# Designing an antibody against glutaredoxin-1

How can an antibody grip a surface where acidic and basic side chains lie among small polar groups and hydrophobic patches? This site on mammalian glutaredoxin-1 poses that problem: covering it displaces water, so buried polar groups need new partners. All structures and binding outcomes here are computed predictions, not measurements.

Target: MAQEFVNCKIQPGKVVVFIKPTCPYCRRAQEILSQLPIKQGLLEFVDITATNHTNEIQDYLQQLTGARTVPRVFIGKDCIGGCSDLVSLQQSGELLTRLKQIGALQ

Starting antibody Fv: VH: EVKLEESGGGLVQPGGSMKLSCVASRFEFELLKFNWVRQSPEKGLEWVAQIPGEEDGLATHYAESVKGRFTISRDDSKSSVYLQMNNLRAEDTGIYYCTGTFLANWGQGTLVTVSA VL: DIVMTQAAPSVPVTPGESVSISCRSSKSFPHNYSLGGLYWFLQRPGQSPQLLIYRGSYRLSGVPDRFSGSGSGTAFTLRISRVEAEDVGVYYCMQGFEFPYTFGAGTKLELK

In silico complex, binder last:
């Protein structure tokens, strides 16, 4: 159930970020990604507290990515990590490169 | 672009102490993770330590060969990362590099020589 | 600690050839959605190491597309198509899946 929930969200060509609304690093990740020219419908923020299964979802994210914390950022099928990893990709110029490679940029 | 500059290396006797510095240029320093990596002819490249960014908790990580002797730290107000090295051994001799989160940006390195 | 083994200490090559450099880990790594945490570096004489491939197969911007990374489990490969003179140097793999991070011993690419 948690596994299926997470796996259904992750898609080739799409940016998906698992978040909690109260997390300041989730808001920072949202700021970074929302300013980029990502194609309509290819950026999704998934609130993991919107279900009764938050802990199970985080346990599965731990199994899948090595961390249960949010934000958990996926560019296509690849987890790039959390907010600090996203900032690192942004500052190196690699974030736009990765987004272009999956076809997500306008 | 992040630019890293190491300093503080030099000659030190076995059992001595030394503190390395790494200055990073660029914004949002406090969110970034930083690594120290060293290189010697005998051992090649060896990852030494990592300090987390503010999102990632407080856990620092060390290579087994340096645990208990080296301490990585940071001063976000100075955009600086440090490596305090105590009880130095000949095997600690090498060029010490400071690197960012996914190891794309390396400084030029600072040489540490541990010799009697 | 995870041991990363580069079995070949050197590989001689003629310009224009394709070569592969191997790296094996002492532990199998998870592959749930990414090959993340495997890195390839080139160190040219007198220079700092430079990143070529990160997270298994992502080529850093500016690295020629003749470089590619692949592999899973315990076996990883850096492939260089149509080797050029500028490609000489020592190639290192590193695992960044779990602490402590560990490097291979390096493979020197030499022109014949």

HC and LC mark the antibody's heavy and light chains, and residues without either label belong to the target. Numbering is sequential along each chain. Each candidate is made from, and compared with, the working design, the best so far.

1. Does HC L31Y with LC Y33R/R59K/S61L hurt modelled binding? HC Leu31 rests against Tyr25, LC Tyr33 has no steady contact, LC Arg59 grazes Glu94, and LC Ser61 hydrogen-bonds to Glu94 and Thr97. Yes, predicted binding falls sharply, and the starting design stays. No reliable pose emerges, so lost serine bonds are only a possible cause.

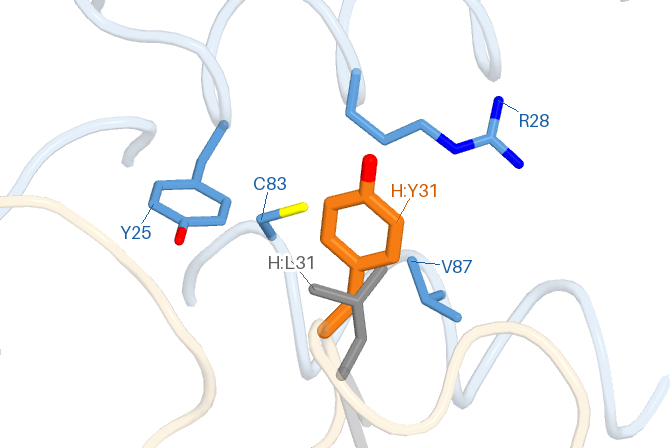
HC L31Y is shown with the old side chain gray, the new one orange, and target Tyr25, Arg28, Cys83 and Val87 blue. Here and below, any dashes link polar atoms that lie close in one sampled model; the discussion ignores those that don't recur across predictions.

2. Is HC F102L/L103F expected to be affinity-enhancing, affinity-reducing or neutral? In CDR-H3, HC Phe102 lies against Ser88 and Leu89, while HC Leu103 makes no lasting contact. It is predicted to enhance affinity and becomes the working design. HC Leu102 only brushes Ser88, Leu89, Ser92 and Glu94, and HC Phe103 finds no partner, so the contacts do not explain the gain.

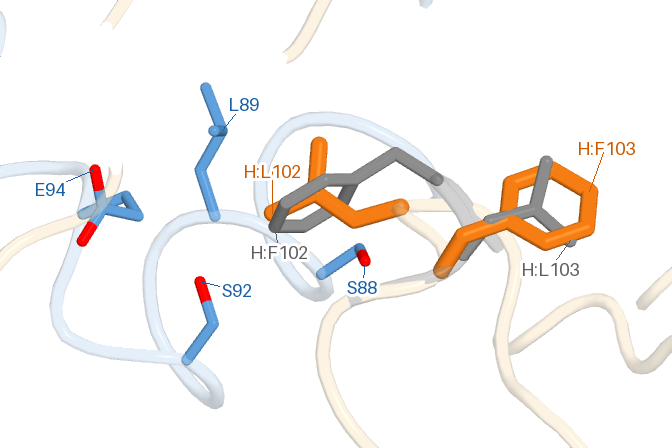
HC F102L/L103F is shown with target Ser88, Leu89, Ser92 and Glu94.

3. How should LC N32D/Y54L/Y58V/L60T be classified? LC Asn32 grazes Leu64, framework LC Tyr54 touches Leu89 and bonds to Glu94, LC Tyr58 bonds to Asp78 and Arg98, and LC Leu60 leans on Glu94. It is strongly affinity-reducing in the prediction and is dropped. The pose is uncertain, but leucine and valine cannot supply the tyrosines' hydrogen bonds, which plausibly contributes.

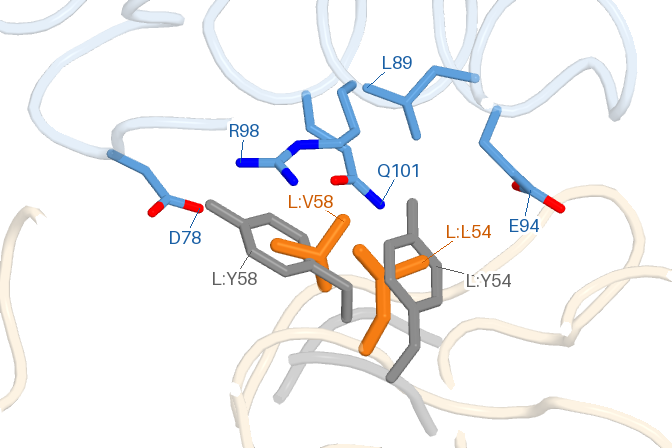
LC Y54L/Y58V is shown with target Asp78, Leu89, Glu94, Arg98 and Gln101.

4. Is HC K33R with LC S34A expected to make a stronger or weaker binder? HC Lys33 in CDR-H1 just reaches Ser84 and Asp85, and LC Ser34 bonds to the Cys79 backbone. The prediction is stronger, and both mutations are kept. HC Arg33 hydrogen-bonds to Ser84 and forms a salt bridge with Asp85, while LC Ala34 skims Thr65 and Cys79. Arginine's broad charged group may reach the acid better, though its effect is not isolated and bonds elsewhere also shift.

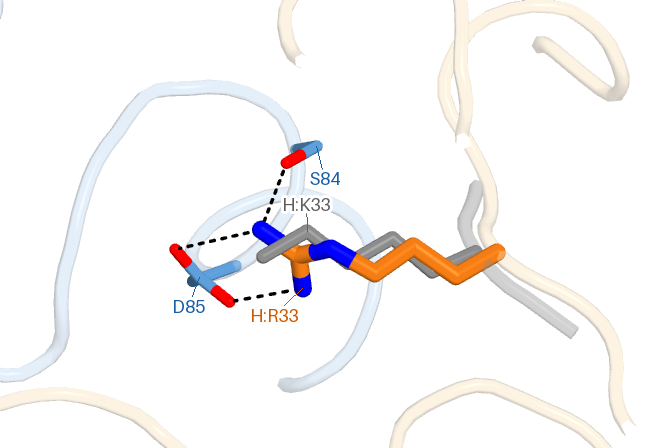
HC K33R is shown with target Ser84 and Asp85.

5. Does HC P52G/G53A with LC N32R/G96A hurt computed binding? Of these positions, only LC Asn32 meets the target, lightly, at Thr65. No, it is predicted to help, and all four mutations carry forward. HC Ala53 grazes Ser84, and LC Arg32 brushes Lys77, Asp78 and Cys79. Nearby, HC Leu31 gains contact with Arg28 and Val87 and a backbone bond to Ser84, while HC Arg33 loses its Ser84 bond and HC Glu54 leaves Tyr25. Replacing a rigid proline in CDR-H2 may let the loops settle differently.

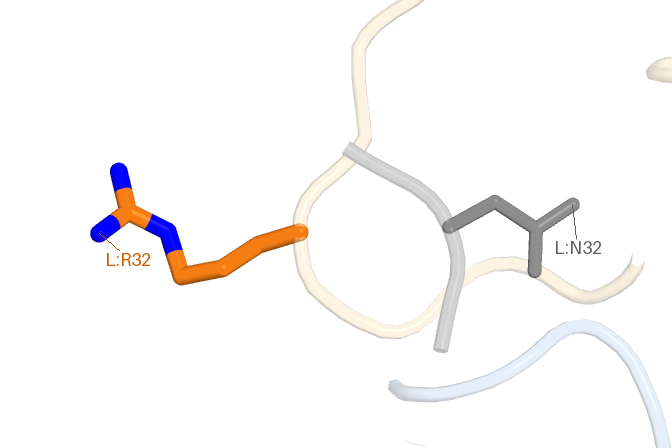
LC N32R is shown with the old binder laid onto the new pose and no target residue close enough to draw.

6. Would LC G56L/F97L enhance modelled affinity, reduce it or leave it alone? Neither LC Gly56 in CDR-L2 nor LC Phe97 in CDR-L3 engages the target. The candidate is predicted to be neutral and is not kept. Both leucines also lack steady contacts, which probably explains the indifference.

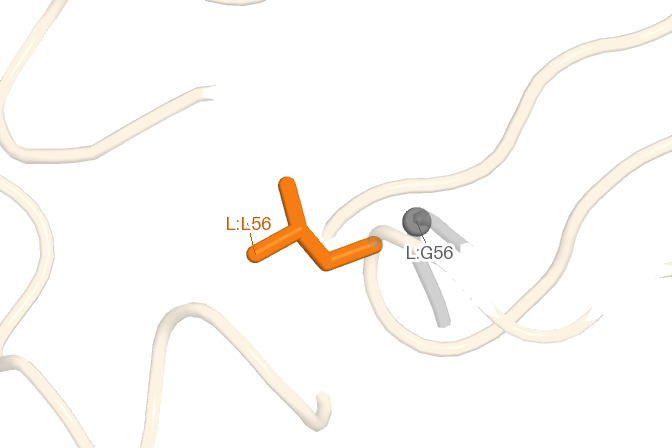
LC G56L is shown with no target residue close enough to draw.

7. Which class fits LC H31N/G56L? LC His31 in CDR-L1, like LC Gly56, has no stable target partner. The computed effect is neutral, so the working design stands. LC Asn31 just reaches Leu64 and LC Leu56 remains unengaged, apparently adding too little surface to matter.

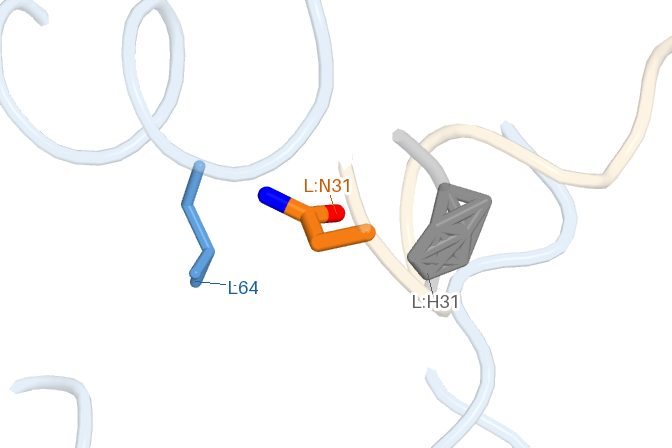
LC H31N is shown with target Leu64.

8. Is HC E28Y/L31I with LC Y33K/L60A modelled as stronger or weaker? HC Glu28 pairs with Arg28, and HC Leu31 touches Tyr25, Arg28, Ser84 and Val87. LC Tyr33 covers Thr65 and Cys79, and LC Leu60 meets Glu94. It is predicted to be much weaker and is discarded. HC Tyr28 lies against Arg28 and Val87 without the salt bridge, while HC Ile31 trades Tyr25 for Cys83. LC Lys33 disengages, LC Ala60 hardly reaches Glu94, and LC Ser61 loses a bond to that acid. Losses on both chains probably add up.

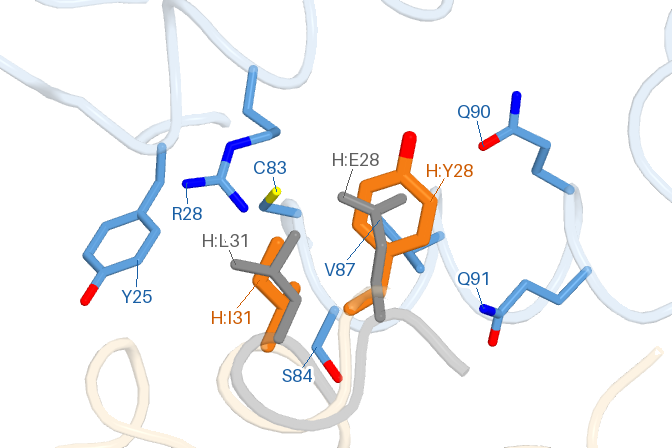
HC E28Y/L31I is shown with target Tyr25, Arg28, Cys83, Ser84, Val87, Gln90 and Gln91.

9. Is LC H31N/L38V expected to hurt binding? LC His31 and LC Leu38 sit in CDR-L1 without persistent target contacts. No, predicted binding is essentially unchanged, and neither mutation is kept. The replacements make no steady contact either, suggesting little direct role for these positions.

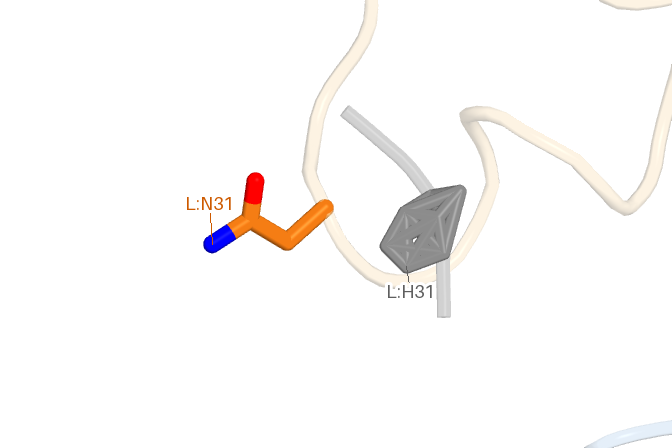
LC H31N is shown with no target residue near enough to include.

10. Is HC L31Y with LC Y33P predicted to be enhancing, reducing or neutral? HC Leu31 nestles among Tyr25, Arg28 and Val87, while LC Tyr33 rests on Thr65 and Cys79. It is modelled as affinity-neutral and is set aside. HC Tyr31 keeps those neighbours and the backbone bond to Ser84, adding Cys83, while LC Pro33 only skims Asp78 and Cys79. Both mutations may be tolerated, or their effects may cancel.

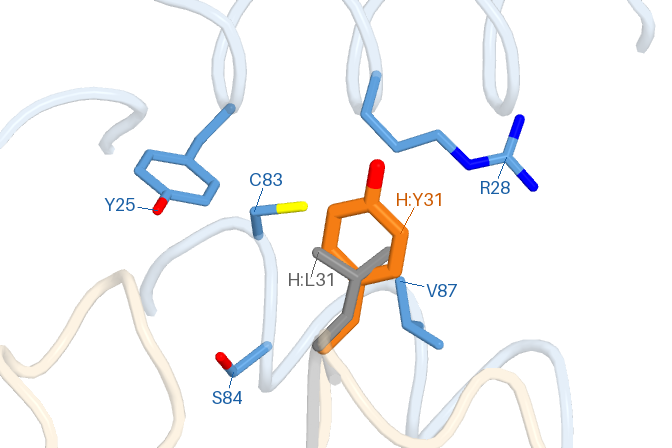
HC L31Y is shown with target Tyr25, Arg28, Cys83, Ser84 and Val87.

11. How does HC E55V/T101H with LC A34T/L35K classify? HC Glu55 in CDR-H2 touches Tyr25 and bonds to the backbone of Cys83 and Ser84 and to the Ser84 hydroxyl. HC Thr101 meets Ser88, and both LC residues are unengaged. It is predicted to reduce affinity and is dropped. HC Val55 contacts Tyr25 and Ser84, HC His101 bonds to Asp85, LC Thr34 makes glancing contacts, and the LC Lys35 backbone bonds to Asp78. These gains may not repay the loss of glutamate's hydrogen bonds.

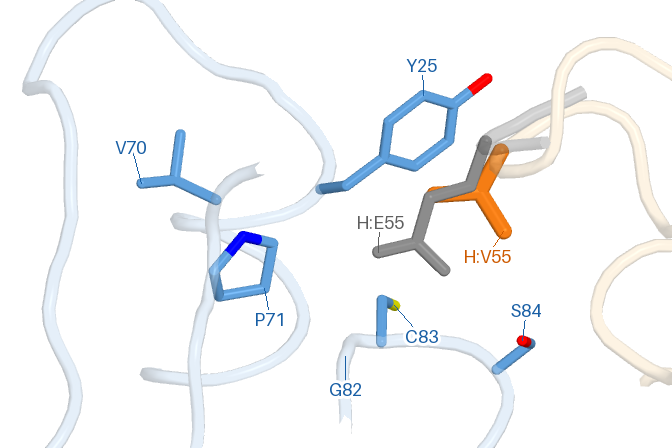
HC E55V is shown with target Tyr25, Val70, Pro71, Gly82, Cys83 and Ser84.

12. Is HC L31V with LC Y33F/R55Y/Y58R expected to be a stronger or weaker binder? HC Leu31 touches Tyr25, Arg28 and Val87, and LC Tyr33 touches Thr65 and Cys79. LC Arg55 bonds to the Cys79 backbone, and LC Tyr58 to Asp78 and Arg98. Predicted binding is weaker, so the working design stays. HC Val31 loses Tyr25 and Arg28, LC Phe33 moves to Leu64 and Lys77, and LC Tyr55 meets Ile80 and Arg98. LC Arg58 pairs with Asp78 but sits against the like-charged Arg98. Reduced packing and repulsion could both contribute.

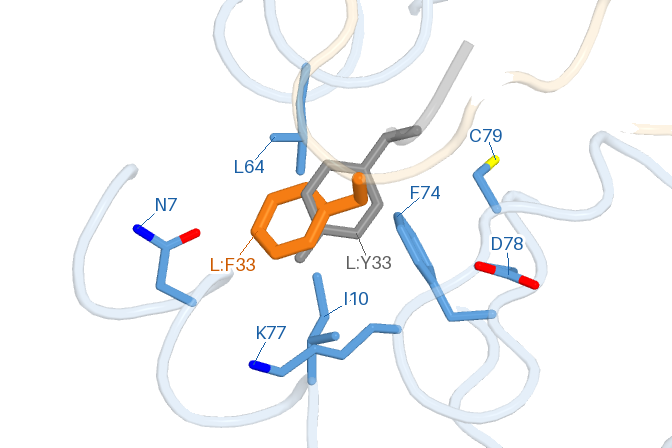
LC Y33F is shown with target Asn7, Ile10, Leu64, Phe74, Lys77, Asp78 and Cys79.

13. Does HC R26H/E28N with LC Y33T/R55K hurt predicted binding? HC Arg26 grazes Gln91, HC Glu28 pairs with Arg28, LC Tyr33 covers Thr65 and Cys79, and LC Arg55 bonds to the Cys79 backbone. No, computed binding is about the same, and nothing carries forward. HC His26 bonds to Gln91, HC Asn28 bonds to Arg28, LC Thr33 brushes Thr65, and LC Lys55 adds a salt bridge to Asp78. New polar contacts may offset those given up.

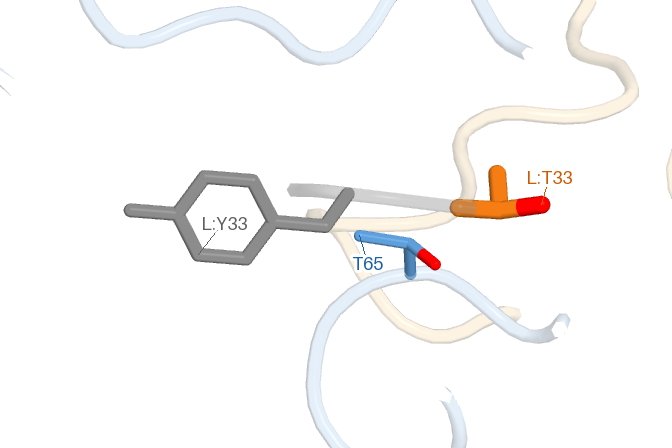
LC Y33T is shown with target Thr65, the old binder laid onto the new pose.

14. Which category suits HC L31Y with LC Y33R? HC Leu31 lies against Tyr25, Arg28 and Val87, and LC Tyr33 against Thr65 and Cys79. The prediction is affinity-neutral, leaving the working design in place. HC Tyr31 again adds Cys83, while LC Arg33 skims Leu64 and Thr65. This casts suspicion on LC R59K/S61L in candidate 1, although the background differs.

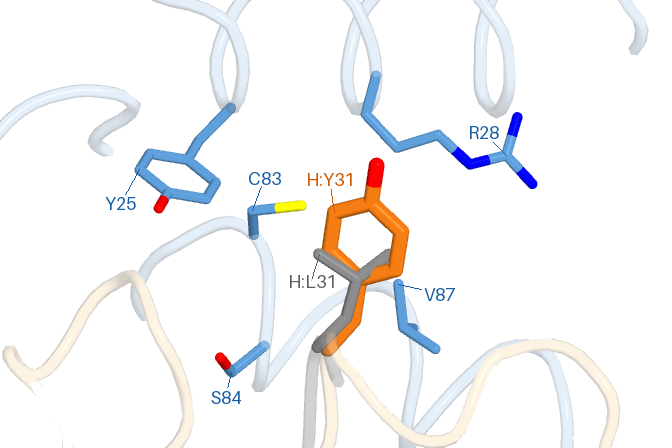
HC L31Y is shown with target Tyr25, Arg28, Cys83, Ser84 and Val87.

15. Should the predicted effect of LC G36A/F97L be classed as enhancing, reducing or neutral? Neither LC Gly36 nor LC Phe97 holds a target contact. The candidate is neutral in the model and is not adopted. Neither replacement engages the target. HC Glu55 loses its bond to the Ser84 hydroxyl, hinting that this particular bond is dispensable.

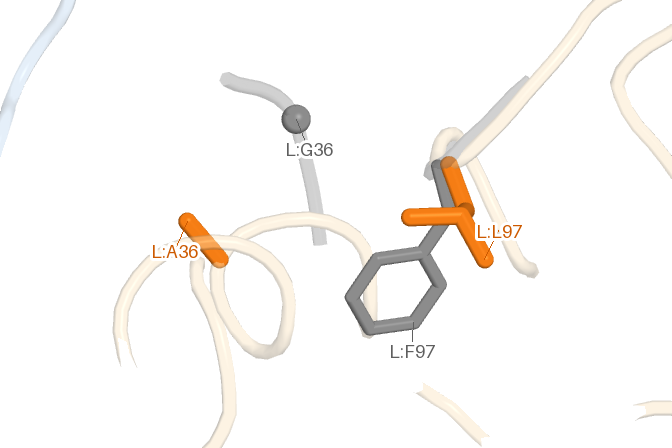
LC G36A/F97L is shown with the old binder laid onto the new pose and no target residue close enough to draw.

16. Is LC R32E/S57Y modelled as a stronger or weaker binder? LC Arg32 lightly touches Lys77, Asp78 and Cys79, and LC Ser57 has no steady partner. Neither: it is predicted to be on par and is not kept. LC Glu32 grazes Lys77 and LC Tyr57 stays unengaged, so the charge reversal seems too peripheral to count.

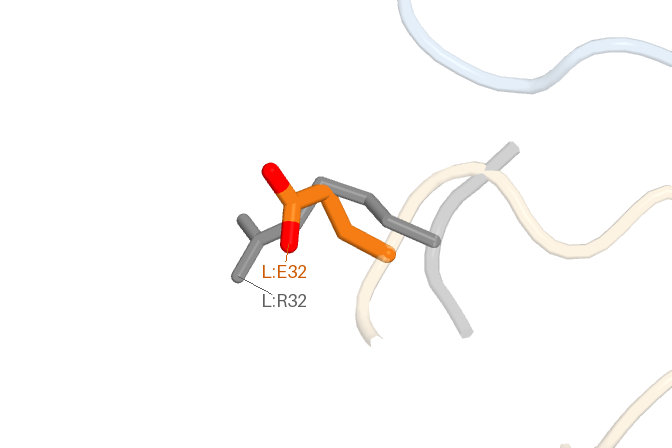
LC R32E is shown with no target residue near enough to include.

17. Does HC E55M with LC Y33K hurt computed binding? HC Glu55 touches Tyr25 and bonds to Cys83 and Ser84, while LC Tyr33 covers Thr65 and Cys79. Yes, predicted binding drops, and the candidate is discarded. HC Met55 keeps the same neighbours and bonds to Tyr25 through its backbone, but lacks the carboxylate's hydrogen bonds. That is a likely cause, though LC Lys33, now just skimming Gln63 through Gly66, may share the blame.

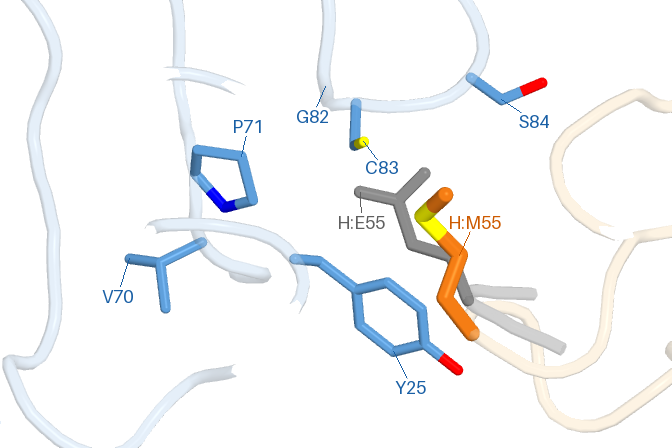
HC E55M is shown with target Tyr25, Val70, Pro71, Gly82, Cys83 and Ser84.

The best design overall is candidate 5, which carries HC K33R/P52G/G53A/F102L/L103F and LC N32R/S34A/G96A. It is predicted to bind far better than the start, with a confidently modelled interface.

Final design: VH: EVKLEESGGGLVQPGGSMKLSCVASRFEFELLRFNWVRQSPEKGLEWVAQIGAEEDGLATHYAESVKGRFTISRDDSKSSVYLQMNNLRAEDTGIYYCTGTLFANWGQGTLVTVSA VL: DIVMTQAAPSVPVTPGESVSISCRSSKSFPHRYALGGLYWFLQRPGQSPQLLIYRGSYRLSGVPDRFSGSGSGTAFTLRISRVEAEDVGVYYCMQAFEFPYTFGAGTKLELK

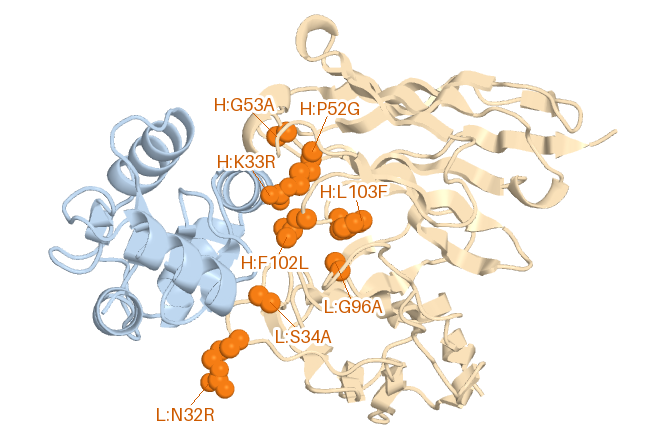
The final complex is shown with the target pale blue, the binder pale orange, and side chains that differ from the start as orange spheres.

What does this target want from a binder? On the heavy chain, the predictions favor a carboxylate at HC 55 to accept hydrogen bonds from the Cys83 and Ser84 backbone, arginine at HC 33 facing Asp85, and an acid or polar acceptor at HC 28 facing Arg28. Leucine or tyrosine at HC 31 covers Tyr25, Arg28 and Val87, while HC Leu32, HC Thr101 and HC Leu102 follow the helix from Val87 to Leu89.

On the light chain, they favor tyrosines at LC 54 and LC 58, which combine packing with hydrogen bonds around Asp78, Glu94 and Arg98. LC Leu60 rests on Glu94, and the small hydroxyl side chain of LC Ser61 bonds to Glu94 and Thr97. LC 33 accepts several side chains, though both candidates with lysine there fare worse.

The predictions argue against hydrophobic replacements for HC Glu55, stripping the side chains around Glu94, and placing a positive charge at LC 58 beside Arg98. Because every candidate combines mutations, these preferences for individual positions remain inferences.